# Fitting a nanobody to a glutaredoxin domain

The surface this nanobody covers is a patchwork of charged, polar and greasy side chains. It takes in the acidic end of a helix, the loop that follows, part of a neighboring strand and a hydrophobic stretch near the end of the chain. It belongs to a glutaredoxin domain-containing protein.

Target sequence: MAEYHLEIYTRPTCSDCQDLKNFLEEHQIPHKQYDLAKQPEKEKELKKITGNRIVPGIVFSRSSMLGLRKKVKSMTGFEQNKKEFKKLLEVS

Starting nanobody: QVQLVESGGGLVQAGGSLRLSCAASGFTFSIYGMAWYRQAPGKEREWVAAINSRSGSTRYADSVKGRFTISRDNAKNTVYLQMNSLKPEDTAVYYCNVAALLGPGWARRYWGQGTQVTVSA

Predicted starting complex, target first:
């Protein structure tokens, strides 16, 4: 069975990133975080996915048990996408 | 099939205590965080407490901090909410919840049916 995974790209100085992290922790949303200050090489991946280097990058992906390529949906910014993000996660 | 069943609610006087339980099945309990929410009549459902699966860290809404304790027992697939120093404003239906990235859609949240907690003055 394939699963969809949530990955977020953040920087420590980003207040919108902190808002996103607080939201995910309150609601216990499974995710993986890439801190671009600690893993600067991940900025290239962010740019490939969203087309920019703006944080937070929010990436939903699906991986298959067969190792097939991931399907991806992405957003740039948490507060500007919060309404859609909440709907996708069914938190309200 | 994911199933969450809350229990332990009831009628209690202000200052009293209750312990809620949420029995979980149909998913790998130990790898997902769990949360409690509550909904009073005529109000939106509000987040109460959460416990992380990996770290075991806990978080609480300001209104319950110091009075409520969330915990989990992975061997029993159960999450608990110990509620002490209860106040009339704690009156609500309490729900447990898991958010899981399952199936072909987006992340899904699964809710129990809830357990009523009523705190009399």
């Amino acid at each position: 069975m394939a699963e969809y995974h949530l990955e977020i790209y953040t920087r420590p100085t980003c207040s919108d990133c902190q808002d996103l992290k607080n939201f995910l922790e309150e609601h216990q949303i499974p995710h993986k975080q890439y801190d671009l200050a600690k893993q600067p090489e991940k900025e290239k991946e962010l740019k490939k996915i969203t087309g920019n280097r703006i944080v937070p990058g929010i990436v939903f992906s699906r991986s298959s048990m067969l190792g097939l390529r991931k399907k991806v949906k992405s957003m740039t910014g948490f507060e500007q996408n919060k309404k859609e993000f909440k709907k996708l996660l069914e938190v309200s | 099939q994911v199933q969450l069943v809350e229990s332990g609610g009831g009628l209690v006087q202000a200052g009293g205590s209750l312990r809620l339980s949420c029995a979980a099945s149909g998913f790998t309990f130990s790898i997902y965080g769990m949360a409690w929410y509550r909904q009073a009549p005529g109000k939106e459902r509000e987040w109460v407490a959460a416990i992380n699966s990996r770290s075991g860290s806990t978080r609480y809404a300001d209104s319950v901090k110091g009075r409520f304790t969330i915990s989990r027992d992975n061997a029993k697939n159960t999450v608990y909410l110990q509620m002490n120093s209860l106040k009339p404003e704690d009156t609500a239906v309490y729900y447990c919840n898991v958010a899981a990235l399952l199936g072909p859609g987006w992340a899904r949240r699964y809710w129990g049916q809830g357990t009523q907690v009523t705190v009399s003055a």

Every structure and outcome here comes from computation, and none has been measured. Numbering runs sequentially along each chain, without an antibody numbering scheme.

At the start, the binder's framework residues Y37 and W47 hydrogen-bond to the target's H27 and E26 backbone, respectively. The binder's CDR2 loop meets target E25 and Q28, CDR1 touches P30, and CDR3 spreads from Y4 across to L89. Each variant is compared with the working design, the best one so far.

## 1. What does G105Y do in CDR3?

The binder's G105 only grazes target Y4. Tyrosine here is predicted to be harmless, but no improvement, so glycine stays. The ring finds no steady partner, the pose shifts, and contacts with target P30, K73 and H27 slip away. The model seems to accommodate the bulk without gaining from it.

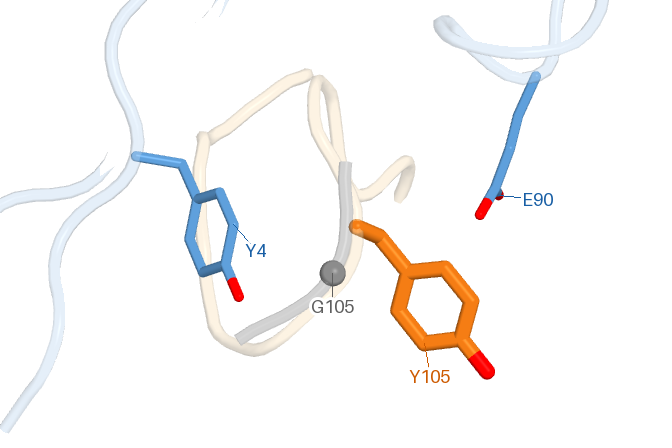
G105Y near target Y4 and E90, with the old side chain in gray, the new one in orange and target residues in blue. Only one of the repeated predictions is pictured each time, with dashes for its possible hydrogen bonds; the description keeps to bonds found in a majority of the models.

## 2. How does G103N fare?

G103, also in the binder's CDR3, brushes target E3. With asparagine, the nanobody is far less likely to bind, by the model, and the substitution is dropped. No reliable pose emerges. Glycine can adopt backbone angles that other residues resist, and the turn beside the binder's P104 may need that freedom.

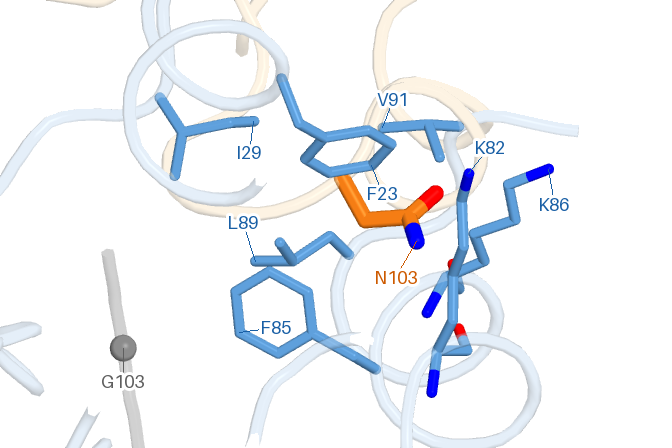
G103N laid onto the earlier pose, with target residues including F23, I29, F85 and L89.

## 3. What happens with R109Q?

The binder's R109 hydrogen-bonds to the backbone of target H27 and lies against L89, E90 and V91. Glutamine is predicted to be very harmful, so arginine stays. The model cannot place this variant with confidence. Glutamine is shorter and uncharged, and probably cannot bridge these parts of the target.

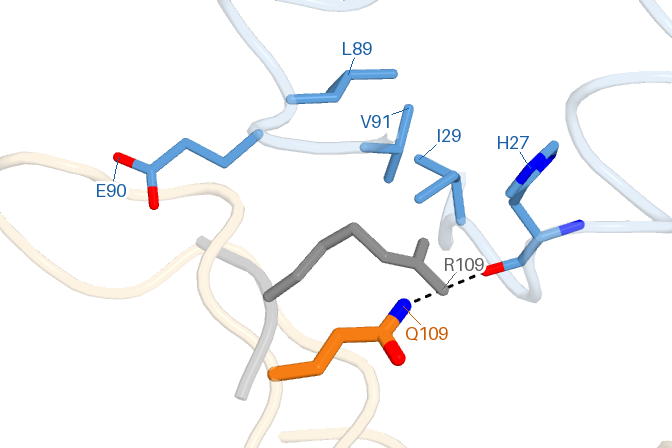
R109Q with target H27, I29, L89, E90 and V91.

## 4. What about G103D?

This substitution puts an acid at the binder glycine that skims target E3. It underperforms badly in silico and is discarded. Again there is no trustworthy pose. Repulsion from E3 could contribute, but neutral asparagine fares as poorly, so the loss of glycine is the simpler explanation.

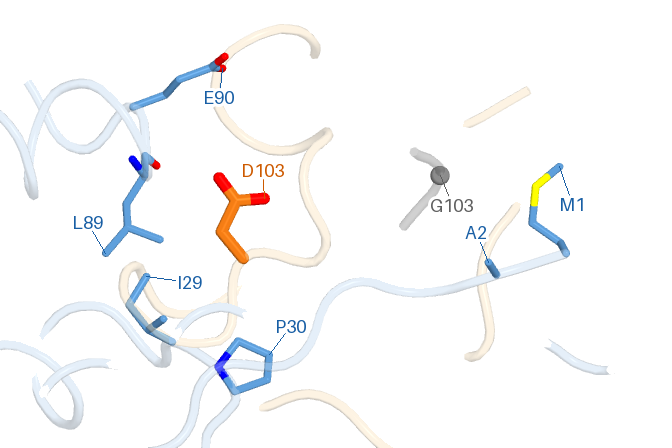
G103D laid onto the earlier pose, with target residues including I29, P30, L89 and E90.

## 5. What does A107W change?

The binder's A107, in CDR3, makes only glancing contact with target L88 and L89. Tryptophan is expected to help, and A107W enters the working design. Its rings settle against target I29, P30, F60 and L89, while the binder's neighboring W106 lets go of F60 and K73. The likely gain is coverage of a hydrophobic patch that alanine is too small to fill.

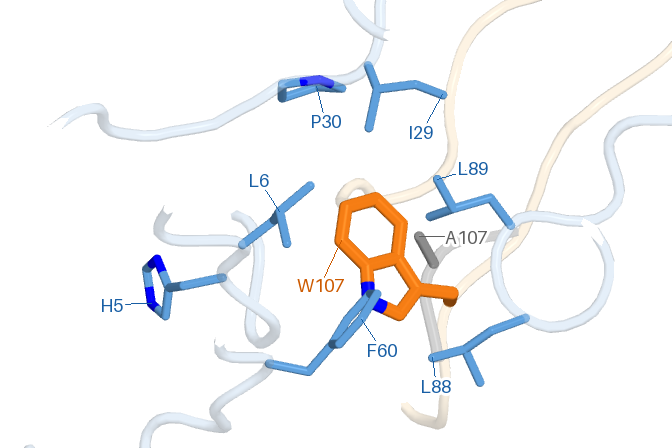
A107W among target residues including I29, P30, F60 and L89.

## 6. How does N52S compare?

In the working design, N52 of CDR2 hydrogen-bonds to target E25. Serine makes no real difference to the prediction and is not adopted. It gives up the bond and only brushes target Q28, which suggests that this bond contributes little.

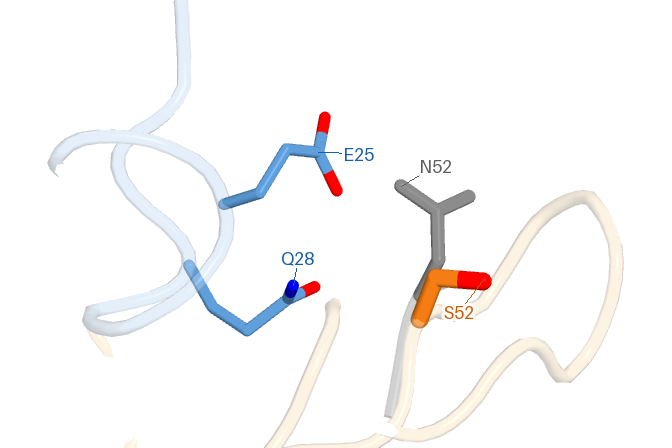
N52S beside target E25 and Q28.

## 7. What does R109Q do alongside W107?

The binder's R109 now rests on target L89 and E90. Glutamine is again expected to hurt severely, and it is rejected. No dependable pose forms, so the tryptophan evidently cannot make up for arginine's reach or its charge near acidic E90.

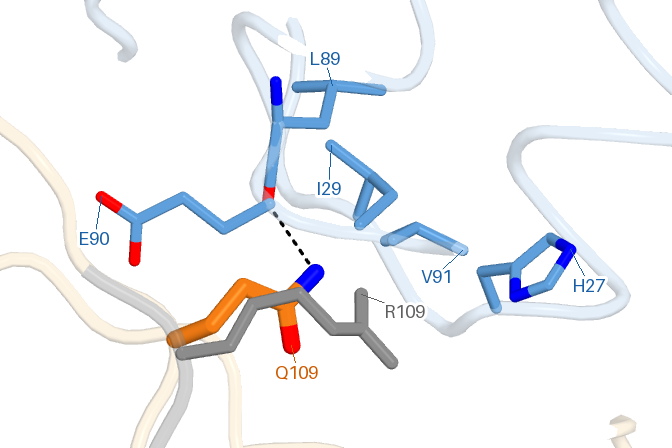
R109Q in the W107 design, with target H27, I29, L89, E90 and V91.

## 8. Where does G105F lead?

The binder's G105 now lies at the fringe of target Y4 and R62. Phenylalanine performs about equally in silico, and the working design is unchanged. The ring does lean on target H5, but as with tyrosine, an aromatic here seems to add little.

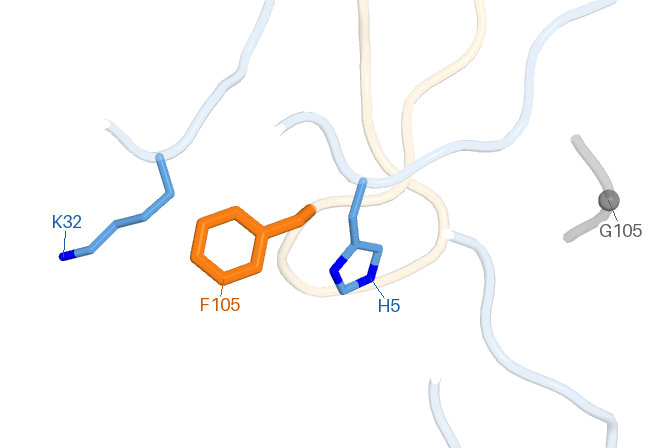
G105F near target H5 and K32, with the old binder laid onto the new pose.

## 9. What is the effect of G33Y?

G33, in the binder's CDR1, has slight contact with target Q28. Tyrosine is predicted to be harmful and is left out. It presses on Q28, and new links appear, including salt bridges from binder R59 to target E25 and from binder R108 to target E3. However, the binder's A50 loses target E26 and its N52 loses E25. The side chain may disturb how the helix end sits against the nanobody.

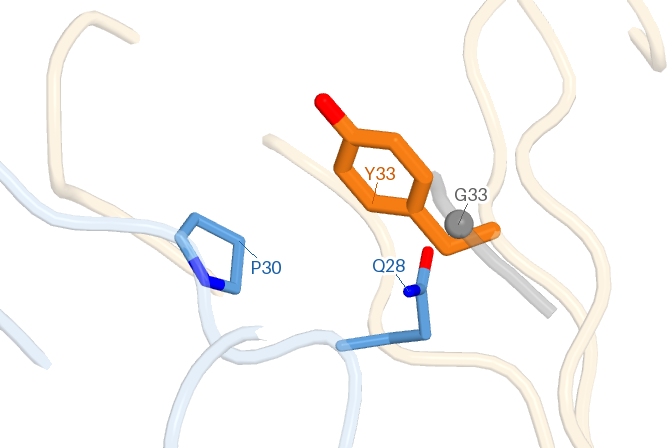
G33Y with target Q28 and P30.

## 10. How does A50Y play out?

The binder's A50, in CDR2, nestles against target E26 and Q28. The tyrosine variant is less likely to bind, by the model, so alanine remains. The ring adds contact with E25, but the pose moves, breaking the N52 bond and pulling the binder's W107 off target L89. Despite new contacts with target N22 and Q28, the ring probably takes more room than this spot offers.

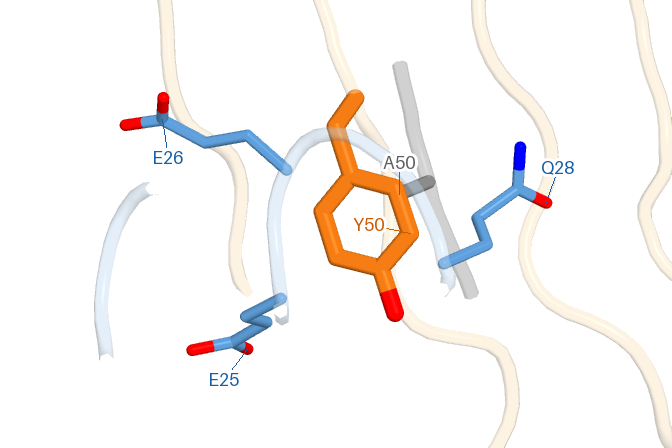
A50Y with target E25, E26 and Q28.

## 11. What does G33S do?

Serine is a much smaller replacement for the binder glycine beside target Q28. It also underperforms in silico and is set aside. It touches Q28, which gains hydrogen bonds from binder N97, yet the same A50 and N52 contacts vanish as with tyrosine. Even a small side chain appears to disturb the fit.

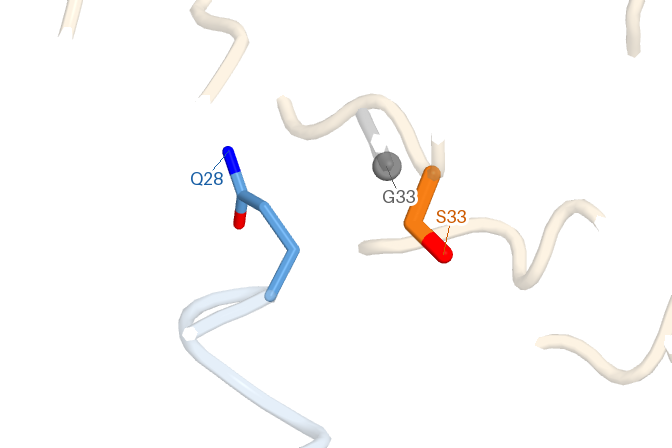
G33S next to target Q28.

## 12. What follows from W106T?

The binder's W106 now lies against target Y4 and V72. Threonine is predicted to be harmless, with no advantage, and tryptophan stays. The smaller residue skims target E3, Y4 and H5, while binder R109 gains a hydrogen bond to the target's L89 backbone. With W107 in place, this ring seems dispensable.

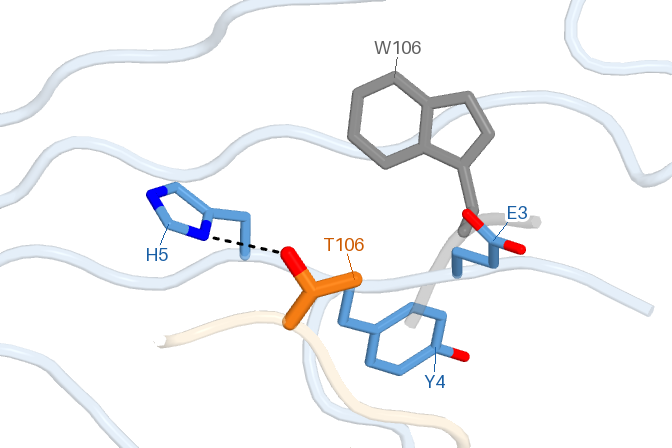
W106T near target E3, Y4 and H5, with the old binder laid onto the new pose.

## 13. And G33H?

Histidine brings a polar ring to the binder glycine that grazes target Q28. It is expected to hurt greatly and is not kept. The model finds no convincing pose. The contacts do not explain why it fares worse than tyrosine, but all three substitutions point to a need for glycine.

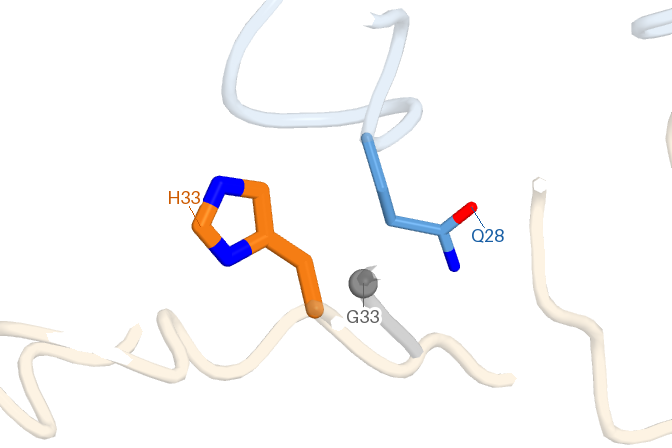
G33H next to target Q28.

## 14. How does W107F measure up?

The binder's W107 covers target I29, P30, F60 and L89. Phenylalanine is about as likely to bind, by the model, so the working design keeps tryptophan. The smaller ring loses F60 but holds the rest, suggesting that an aromatic over I29, P30 and L89 is what counts.

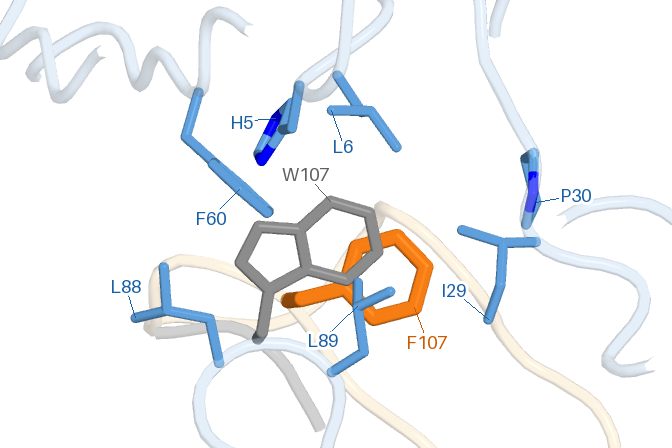
W107F among target residues including I29, P30, F60 and L89.

## 15. What comes of R108T?

The binder's R108, in CDR3, has no consistent target partner. Threonine outperforms it in silico and joins W107 in the working design. T108 sits against target M1 and hydrogen-bonds to the A2 backbone. Nearby, binder Y110 reaches M1, W107 bonds to the target's Y4 backbone, and W106 touches target K70. A compact, branched side chain with a hydroxyl plausibly lets CDR3 lie close along the target's N-terminus.

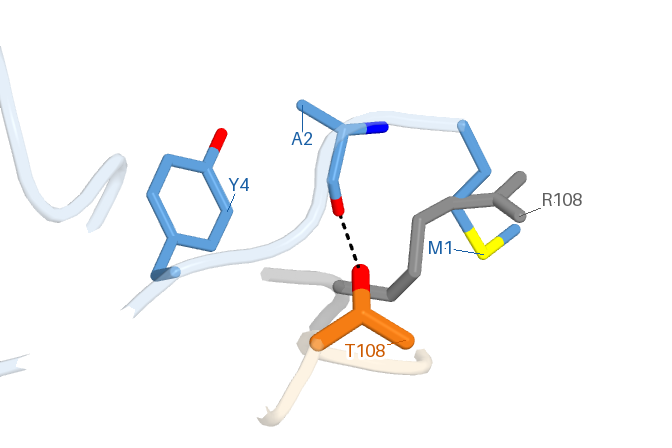
R108T with target M1, A2 and Y4, with the old binder laid onto the new pose.

## 16. What does M34N do in CDR1?

The binder's M34 has only marginal contact with target Q28. Asparagine is predicted to be helpful and is carried forward. It is no more engaged than methionine, but binder Y32 now lies across target Q28, I29 and P30. Hydrogen bonds to target E25 and N22 and a contact with S61 are lost. Position 34 usually points into a nanobody's core, so the effect may be an indirect reshaping of CDR1.

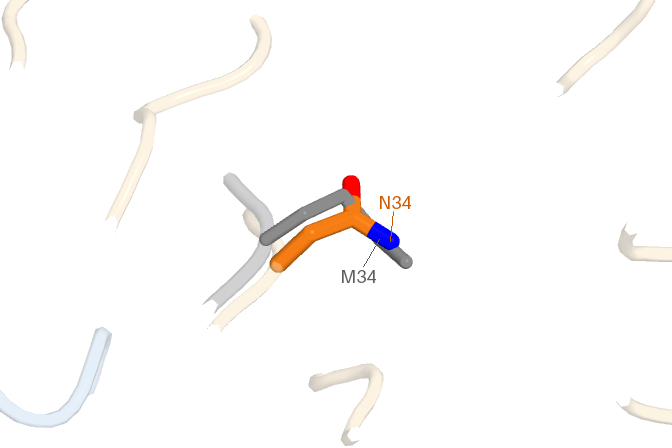
M34N, with no target residue close enough to be drawn.

## 17. How does N52S fare alongside T108 and N34?

The binder's N52 now hydrogen-bonds to target Q28. Serine again leaves the prediction about level, and asparagine stays. S52 only skims E25 and Q28, while binder R54 forms a salt bridge with the first and a hydrogen bond with the second. CDR2 seems to have interchangeable ways of meeting this polar edge.

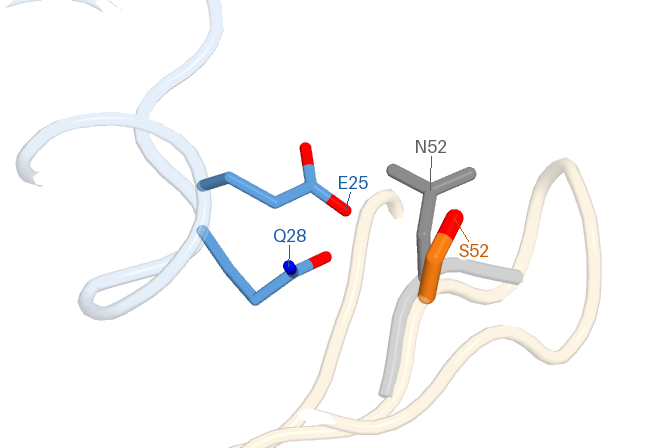
N52S in the updated design, beside target E25 and Q28.

## 18. What happens with R59W?

The binder's R59, in CDR2, rests against target E25. Tryptophan is expected neither to help nor to hurt, and is not taken up. It rests on the same residue, so a positive charge appears unnecessary here despite the acidic neighbor.

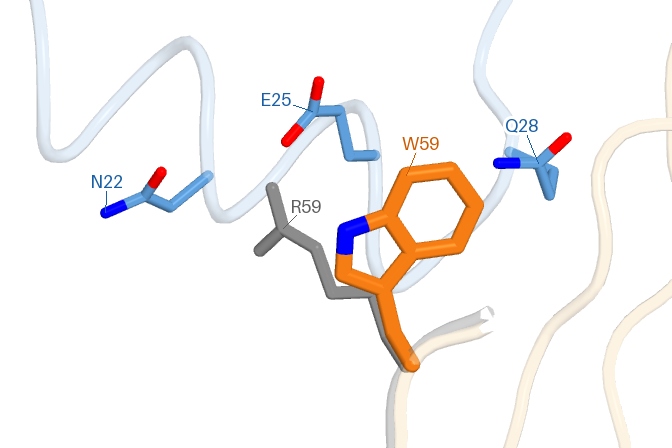
R59W with target N22, E25 and Q28.

## 19. What does T108G change?

The binder's T108 touches target M1 and bonds to the A2 backbone. Glycine is predicted to be very harmful, so threonine stays. G108 barely reaches A2, and binder R109 loses a hydrogen bond to the target's Q28 backbone, although W106 picks up target R62. Threonine's advantage therefore seems to come from its own contacts, and perhaps a stiffer backbone, beyond simply removing arginine.

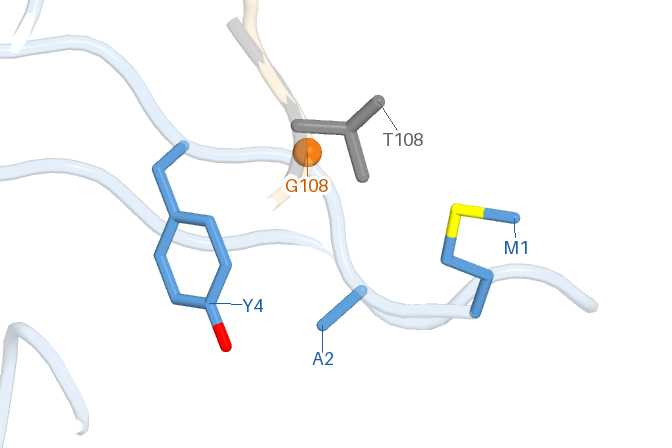
T108G with target M1, A2 and Y4.

## What this target wants from a binder

The best design carries M34N/A107W/R108T. It far outperforms the starting nanobody in silico, and its interface is modelled with confidence.

Final nanobody: QVQLVESGGGLVQAGGSLRLSCAASGFTFSIYGNAWYRQAPGKEREWVAAINSRSGSTRYADSVKGRFTISRDNAKNTVYLQMNSLKPEDTAVYYCNVAALLGPGWWTRYWGQGTQVTVSA

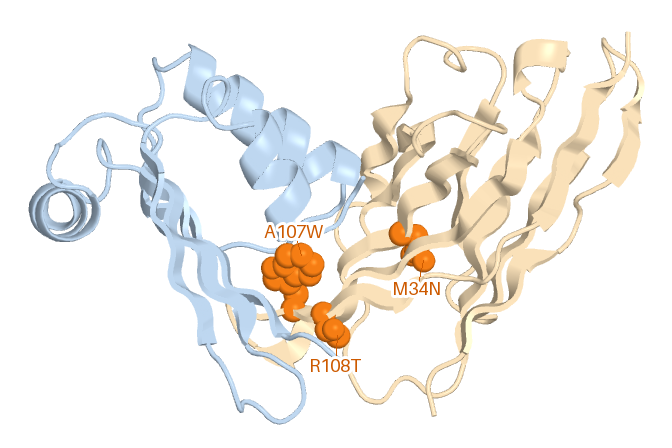
The final complex, with the target in pale blue, the binder in pale orange and the side chains that differ from the start as orange spheres.

The predictions favor an interface built around the binder's positions 107 to 109. Position 107 wants an aromatic, tryptophan or phenylalanine, over target I29, P30 and L89. Threonine suits 108, where it meets target M1 and A2. Arginine is favored at 109, reaching the backbone of target H27 and Q28 in the final model.

In CDR1, the predictions prefer asparagine to methionine at 34, with Y32 lying across the target's Q28 to P30. The framework's Y37 and W47 hold target H27 and E26 in both the starting and final models, though neither is varied here. Binder positions 52, 59, 105 and 106 tolerate the substitutions tried without gaining from them.

The changes to avoid, by the model, are replacing the binder's glycines at 33 and 103, putting a bulky ring at 50, and shortening 108 to glycine or 109 to glutamine. Added bulk is favored on the target's hydrophobic patch, while the binder positions facing Q28 at 33 and 50 are best left small.